# A helical minibinder against RNA polymerase sigma factor SigB

The target is RNA polymerase sigma factor SigB, from Bacillota.

Target sequence: MSSASNKQLELWRQYTDTKNPAIKEQLIIEYSNIVKYIAGRLSIYFGSNVEYDDLIGYGIFGLIDAIEKFDINKGVKFETYASLRIRGSIIDSIRELDWVPSP

Starting binder: DVKEIERLFRELFRYGLNKDLVESIMKSFRELRRTGNKSGWYKVILRINELKKEVEKDSDPEKRREALRILLRLARLIARVFRRLERERKKRR

The two are predicted to dock like this:
């Protein structure tokens, strides 16, 4: 069972009700550690060709997408859902920027 | 990094993207440079993400790809700038 804090629950309630961009910002702050965690693991996986800070930049897009699409009523922990979307965002971004076809 | 970020903003204008949103991102980046706080960084990234959504709806696949690449480069370079500013704030204490 998710152990979301009272602060997290209130932020989700407010965001669900209003879709307020300021509340979205607070949710990003609350869950930014997930991005750091996933970026750290992927930095080890991809090795010296990627920088951790770049992966953080790419991963934030995945966190934002997860916040916007998450259904608080589905009974899935947000952290589990967000981890999938953050990982996908980082991988997609690497493919877009770091793969360049040779002429 | 700051000069490259400004060049990338000029590139975004060339693609005929939402001018008001690009200007909003630039303004937010200048404010981030002035304050160096984490909230400012998230605001810049949120605005970039809004433009990214508009780019993804564009019917021109080459424009979508090139604009997306610019936005991703902006995101990583702005992350680097923020981290530098955060370190500089600590040194002044």
């Amino acid at each position: 069972m998710s152990s979301a804090s009272n602060k997290q629950l209130e932020l989700w309630r407010q965001y669900t009700d209003t879709k307020n961009p300021a509340i979205k910002e607070q949710l990003i702050i609350e869950y930014s550690n997930i991005v750091k965690y996933i970026a750290g693991r992927l930095s080890i996986y991809f090795g010296s060709n990627v920088e951790y800070d770049d992966l953080i930049g790419y991963g934030i897009f995945g966190l934002i997408d997860a916040i916007e699409k998450f259904d608080i009523n589905k009974g899935v922990k947000f952290e589990t859902y967000a981890s999938l979307r953050i990982r996908g965002s980082i991988i997609d971004s690497i493919r877009e920027l770091d793969w360049v076809p040779s002429p | 990094d700051v000069k490259e970020i400004e060049r990338l903003f000029r590139e975004l204008f060339r693609y005929g993207l939402n001018k008001d949103l690009v200007e909003s991102i630039m303004k937010s980046f200048r404010e981030l440079r002035r304050t160096g706080n984490k909230s400012g960084w998230y605001k810049v990234i949120l605005r970039i993400n809004e433009l990214k959504k508009e780019v993804e709806k564009d019917s021109d696949p080459e424009k979508r790809r090139e604009a997306l690449r610019i936005l991703l480069r902006l995101a990583r370079l702005i992350a680097r700038v923020f981290r530098r500013l955060e370190r500089e704030r600590k040194k002044r204490r």

Every structure and binding outcome here came from computation, and none was measured.

## Along binder helix 3

The first mutant carried E50Y, at a helix 3 position with no lasting target contact. Carrying this swap, the binder was predicted to bind worse than the parent sequence, meaning the best design so far. Y50 found no partner either, and binder S39 lost its hydrogen bond to target E25, for no evident reason.

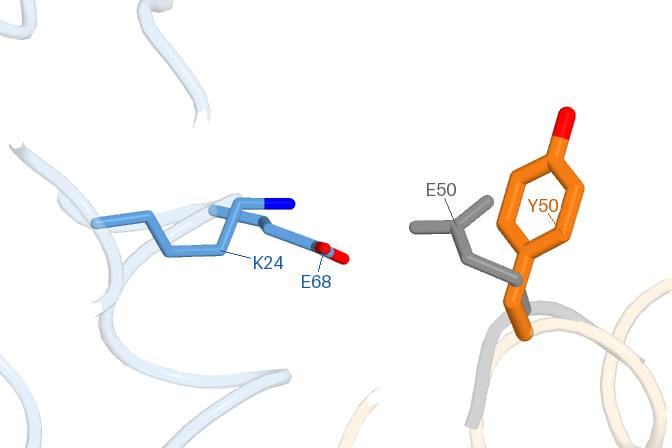
E50Y near target K24 and E68, with the old side chain gray, the new one orange and target residues blue. Dashes in these pictures mark polar contacts in a single prediction; the text goes by what most predictions agree on, which may be fewer bonds.

The next mutant combined L46K, E50L and R83Y. L46 had nestled against target K24, E25, I28 and I64, E50 had been free, and R83, on helix 4, had formed a salt bridge with target D53. With these swaps, predicted binding came out far weaker. The binder had no reliable placement. Burying lysine beside isoleucines may have been costly, though no swap could be blamed individually.

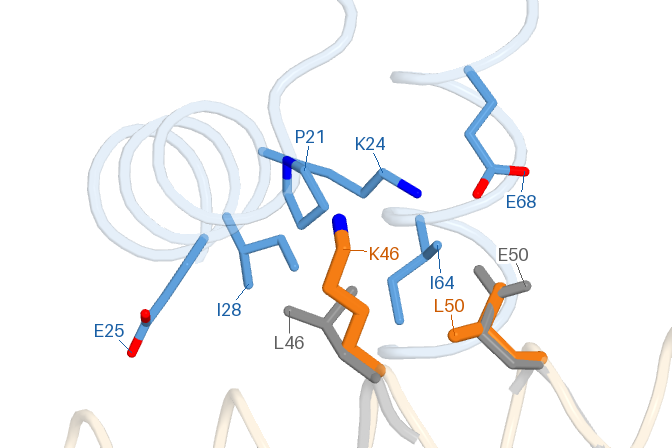
L46K and E50L, laid onto the earlier pose, near target K24, E25, I28 and I64.

Y42F, K43R and L72I came together. Y42 had touched target I28 and I29 and hydrogen-bonded to S32, K43 had leaned on target E25, and L72 had sat among target Y58, F61, S93, E96 and L97. After these swaps, the binder was expected to bind much more loosely. Its position was uncertain, leaving the cause open, but even conservative substitutions can remove a useful hydroxyl or shift a branch point.

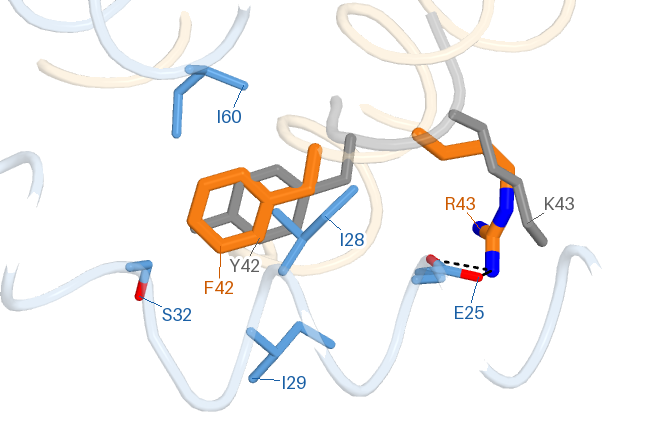
Y42F and K43R near target E25, I28, I29 and S32.

K52L replaced a lysine that had rested on target F61. Carrying it, the binder was predicted to bind far worse than the parent sequence. No dependable complex emerged to show why, although leucine might have seemed a natural partner for an aromatic ring.

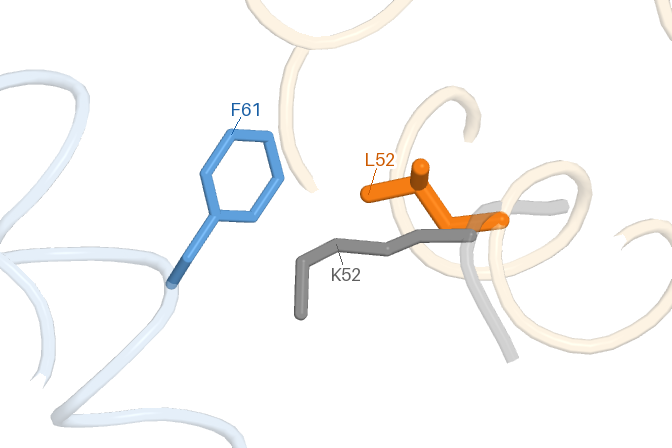
K52L beside target F61.

## Helix 4 and the rim around target F61

R76V shortened a helix 4 residue that had touched target D54 and Y58 and hydrogen-bonded to the latter. With valine, computed binding came out far weaker. V76 retained the packing without the hydrogen bond, and contacts fell away elsewhere, including binder I45 with target F61. Valine branches close to the backbone and suits helices poorly, which may have mattered.

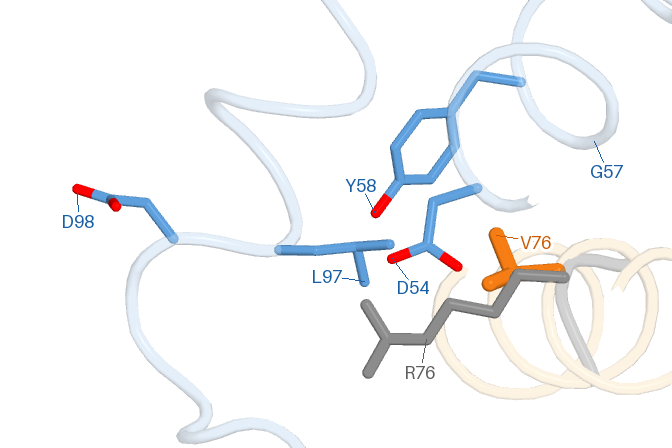
R76V near target D54, Y58 and L97.

R69L removed an arginine that had lain against target E96 and L97 and hydrogen-bonded to the E96 backbone. After this swap, the binder was expected to bind more loosely. L69 touched target E96 and V100 but gave up the hydrogen bond and L97, which binder R73 also left. Poorer coverage of L97 was one possible cause.

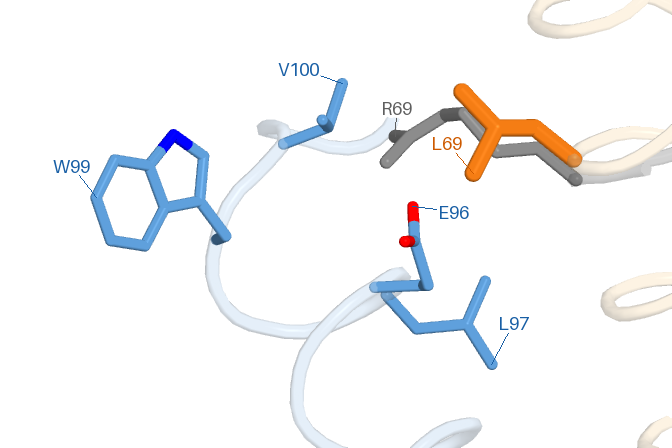
R69L near target E96, L97 and V100.

Next came N49G, L72Y and R83Y. N49 had touched target F61 and I64, L72 had filled the site between target Y58, F61 and L97, and R83 had paired with target D53. Carrying all three, the binder was predicted to bind far worse. It could not be placed with confidence. Glycine could have loosened the helix, tyrosine could have crowded position 72, or the salt bridge could have been missed.

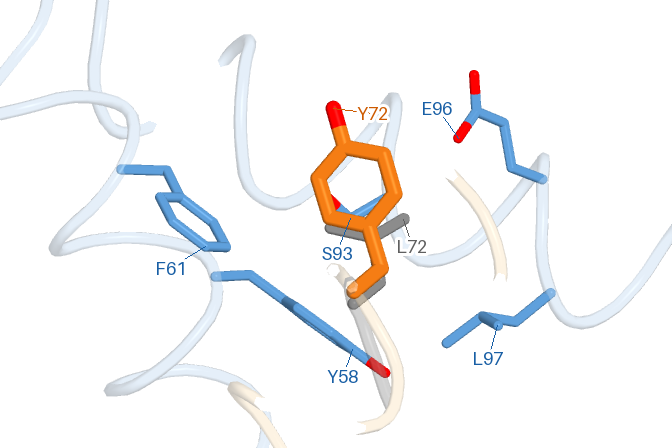
L72Y among target Y58, F61, S93, E96 and L97.

K52I again replaced the lysine resting on target F61. With isoleucine, predicted binding came out far weaker than for the parent sequence. I52 still reached F61, but binder R69 slipped off target E96 and binder L72 off target S93. Touching the ring was apparently not enough, and lysine's flexibility or charged tip may have suited this spot.

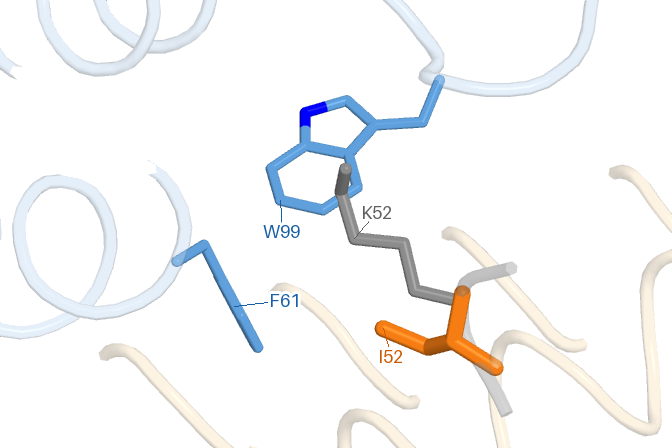
K52I near target F61 and W99.

## The charged edges and the site beside target L97

K43Y, R69Y and R76K changed residues that had contacted target E25, E96 and L97, and D54 and Y58, respectively. After these swaps, the binder was expected to bind as before, and the parent sequence was kept. Y43 still touched E25, Y69 held L97, and K76 lay against D54 and Y58. Preserved packing may have sufficed without the arginines' hydrogen bonds, although gains and losses could have cancelled.

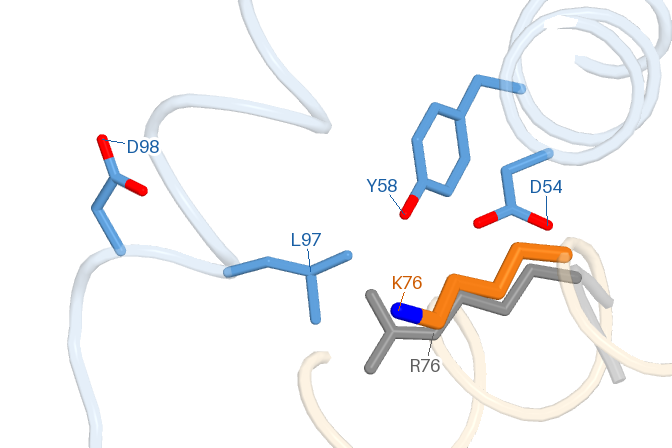
R76K near target D54, Y58, L97 and D98.

Another mutant joined Y42F, K53A and R76K. Y42 had hydrogen-bonded to target S32 and R76 to target Y58, while binder K53 had formed a salt bridge with target E68, close to the like-charged K24. Carrying these swaps, the binder was predicted to bind far worse. F42 kept its packing but had no hydroxyl, A53 lost contact, and K76 bridged to target D54 while leaving Y58. Since R76K had been tolerated in other company, suspicion fell loosely on the other two.

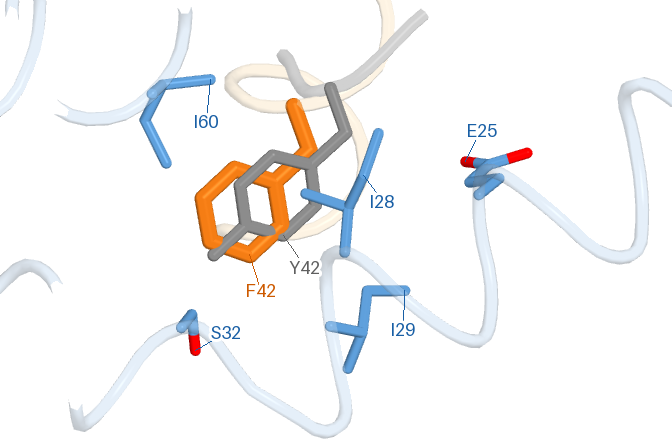
Y42F near target I28, I29, S32 and I60.

L72M altered the leucine enclosed by target Y58, F61, S93, E96 and L97. With methionine, modelled binding came out weaker. M72 held only the aromatic residues, losing S93, E96 and L97. Leucine's forked shape probably spanned this site better than an unbranched chain did.

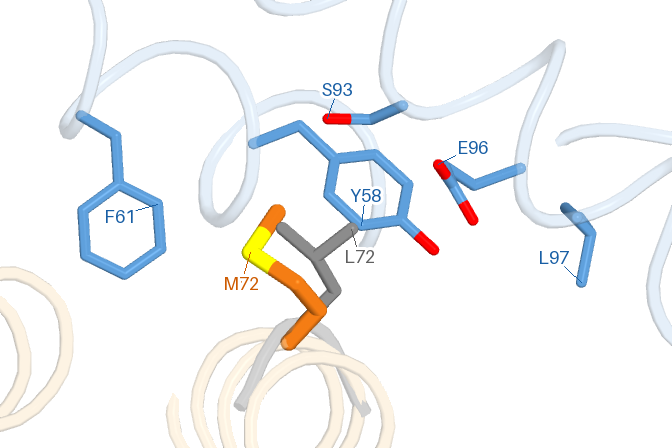
L72M among target Y58, F61, S93, E96 and L97.

K43E, N49D and R65Q followed. K43 had touched target E25, N49 had touched target F61 and I64, and R65 had paired with target E96. After these swaps, the binder was predicted to bind much more loosely. E43 only grazed E25, D49 kept its packing but sat near the like-charged target E68, and Q65 made no lasting contact. Each swap made the binder more negative opposite a glutamate, so unfavorable charge was a plausible shared cause.

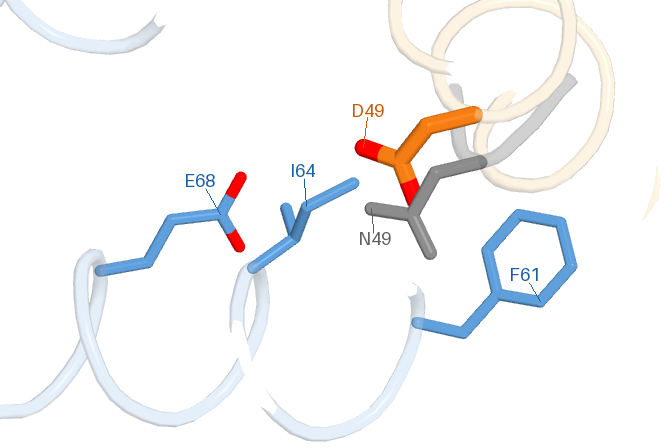
N49D near target F61, I64 and E68.

## The helix 3 face over target I60 and F61

I45F enlarged a residue that had packed against target I60 and F61. Carrying it, the binder was predicted to bind better, and this mutant became the parent sequence. F45 kept both neighbors and also reached target G57. Glycine has no side chain, so it probably left room that the ring could fill, outweighing the loss of the hydrogen bond between binder S39 and target E25.

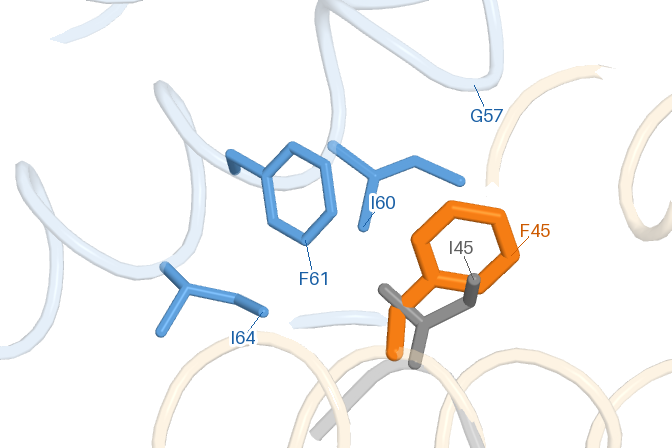
I45F near target G57, I60, F61 and I64.

Y15L, Y42F and L68V were tried on this background. Y15, on helix 1, had made no regular contact, Y42 had touched target I28, I29, S32 and I60, and L68 had touched target E96. With these swaps, predicted binding came out weaker. L15 stayed away from the target and V68 kept E96, but F42 lost S32. Every mutant containing Y42F had fared poorly, hinting that the hydroxyl helped, though the swap was never tested alone.

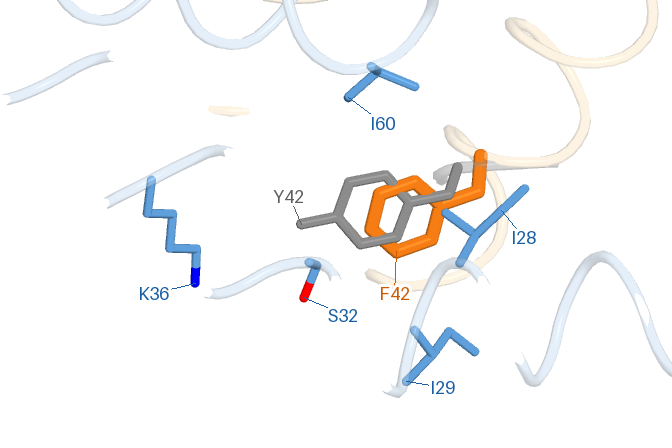
Y42F near target I28, I29, S32 and I60.

L46I, K52L and R65K made up the next mutant. L46 had contacted target K24, E25, I28 and I64, K52 now only brushed target F61, and R65 had paired with target E96. After these swaps, the binder was expected to bind more loosely. K65 preserved the salt bridge and L52 settled on F61, while I46 lost K24 and I64. Isoleucine's reach may have been too short, but K52L was also suspect.

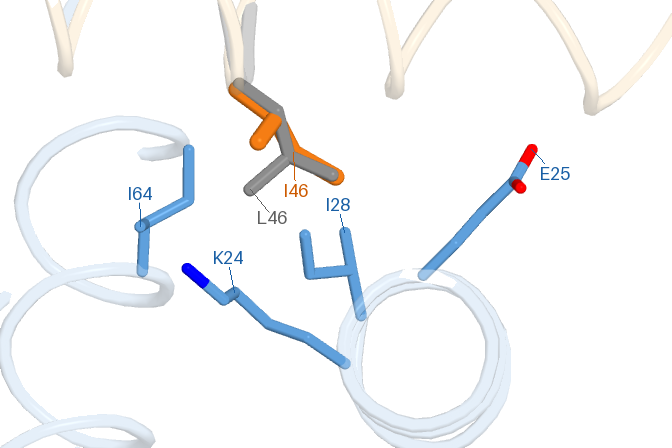
L46I near target K24, E25, I28 and I64.

K52L was then tried alone, replacing that lightly touching lysine. Carrying it, the binder was predicted to bind far worse than the parent sequence. L52 packed against target F61, yet binder Y42 left target I29 and binder R76 lost its hydrogen bond to target Y58. The contacts did not explain why the drop exceeded that of the preceding triple mutant.

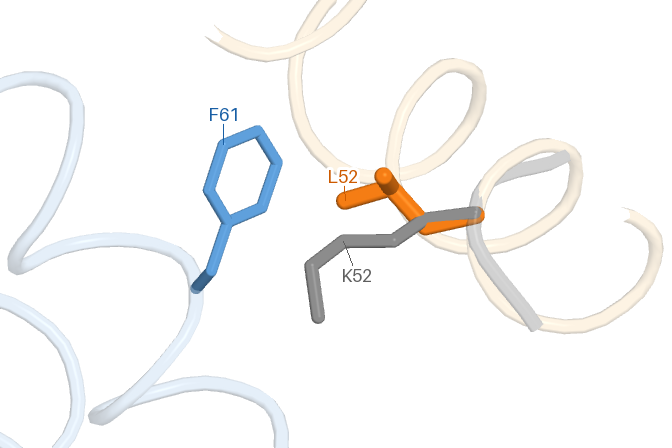
K52L beside target F61, in the binder carrying F45.

## Helix 4 opposite target D54 and Y58

L46I returned with R76K and A79V. L46 had spanned target K24, E25, I28 and I64, and A79 had skimmed target D53 and G57. R76 had touched target D54, Y58 and L97, with a hydrogen bond to Y58 and a salt bridge to D98. With these swaps, computed binding came out weaker. I46 again missed I64, K76 held only D54, now through a salt bridge, and V79 touched target D53 and I56. The added bulk at 79 apparently did not offset the other changes.

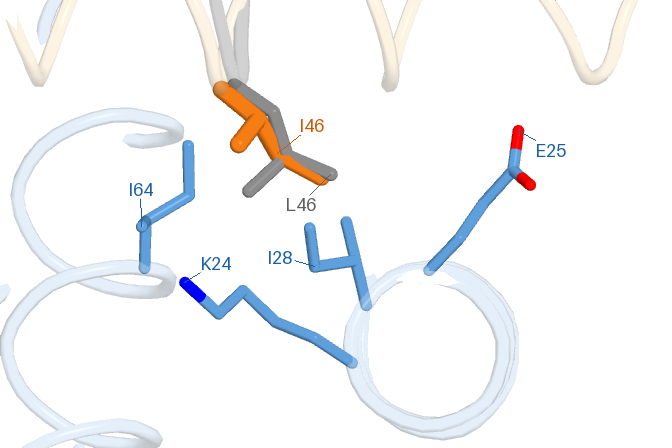
L46I near target K24, E25, I28 and I64.

W41F, R73W and R76A came next. W41 had touched target I60, R73 had touched target L97, and R76 had reached target D54, Y58, L97 and D98. After these swaps, the binder was expected to bind tighter, and all three entered the parent sequence. F41 kept I60, W73 had no lasting contact, and A76 still packed against D54 and Y58. Binder A75 gained target G57, A79 gained target D53, and the S39 hydrogen bond returned, although binder R65 and R87 lost salt bridges. A small, helix-favoring alanine may have let helix 4 sit closer, but no swap could be credited separately.

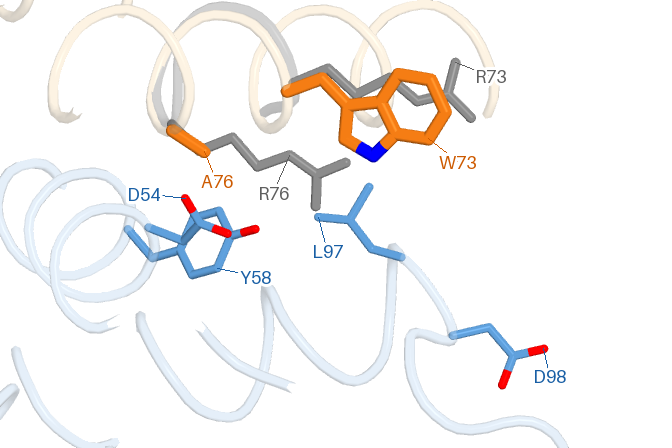
R76A and R73W near target D54, Y58, L97 and D98.

L71T changed a helix 4 residue with no regular target contact. Carrying it, the binder was predicted to bind like the parent sequence, so the swap was not kept. T71 also stayed clear of the target. Binder R87 regained its salt bridge to target D53 while binder L72, A75 and A79 lost some packing, changes that may have balanced.

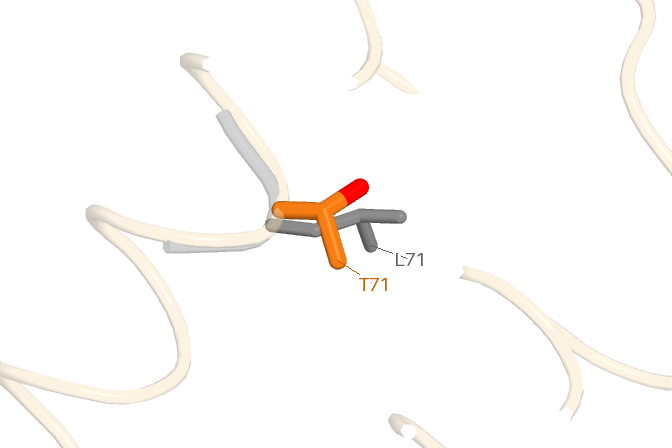
L71T, with no target residue close enough to be drawn.

## The whole interface

The best design carried W41F, I45F, R73W and R76A. It was predicted to bind far better than the starting binder, with a confidently modelled interface.

Final binder: DVKEIERLFRELFRYGLNKDLVESIMKSFRELRRTGNKSGFYKVFLRINELKKEVEKDSDPEKRREALRILLWLAALIARVFRRLERERKKRR

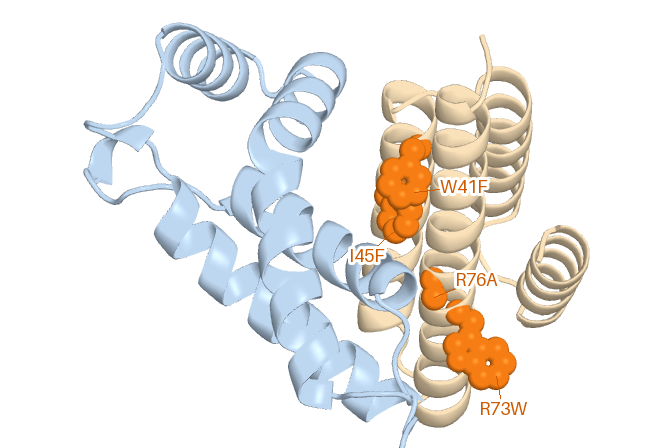
The final complex, with the target pale blue, the binder pale orange and the side chains that differ from the start as orange spheres.

Against this target, the predictions favored a closely fitted hydrophobic center on binder helices 3 and 4. The clearest evidence supported phenylalanine at 45, over target G57, I60 and F61, and leucine at 72, between target Y58, F61 and L97. Combined swaps gave softer support to leucine at 46, tyrosine at 42, an aromatic residue at 41 and alanine at 76.

Around that center, the favored design kept lysine at 52, neutral asparagine at 49 and a large side chain at 69 covering target L97. Binder K53, R80 and R83 met target E68, D54 and D53 with opposite charges. The predictions disfavored leucine or isoleucine at 52, valine at 76, leucine at 69, methionine at 72, tyrosine at 50 and, less certainly, added negative charge facing the target's glutamates.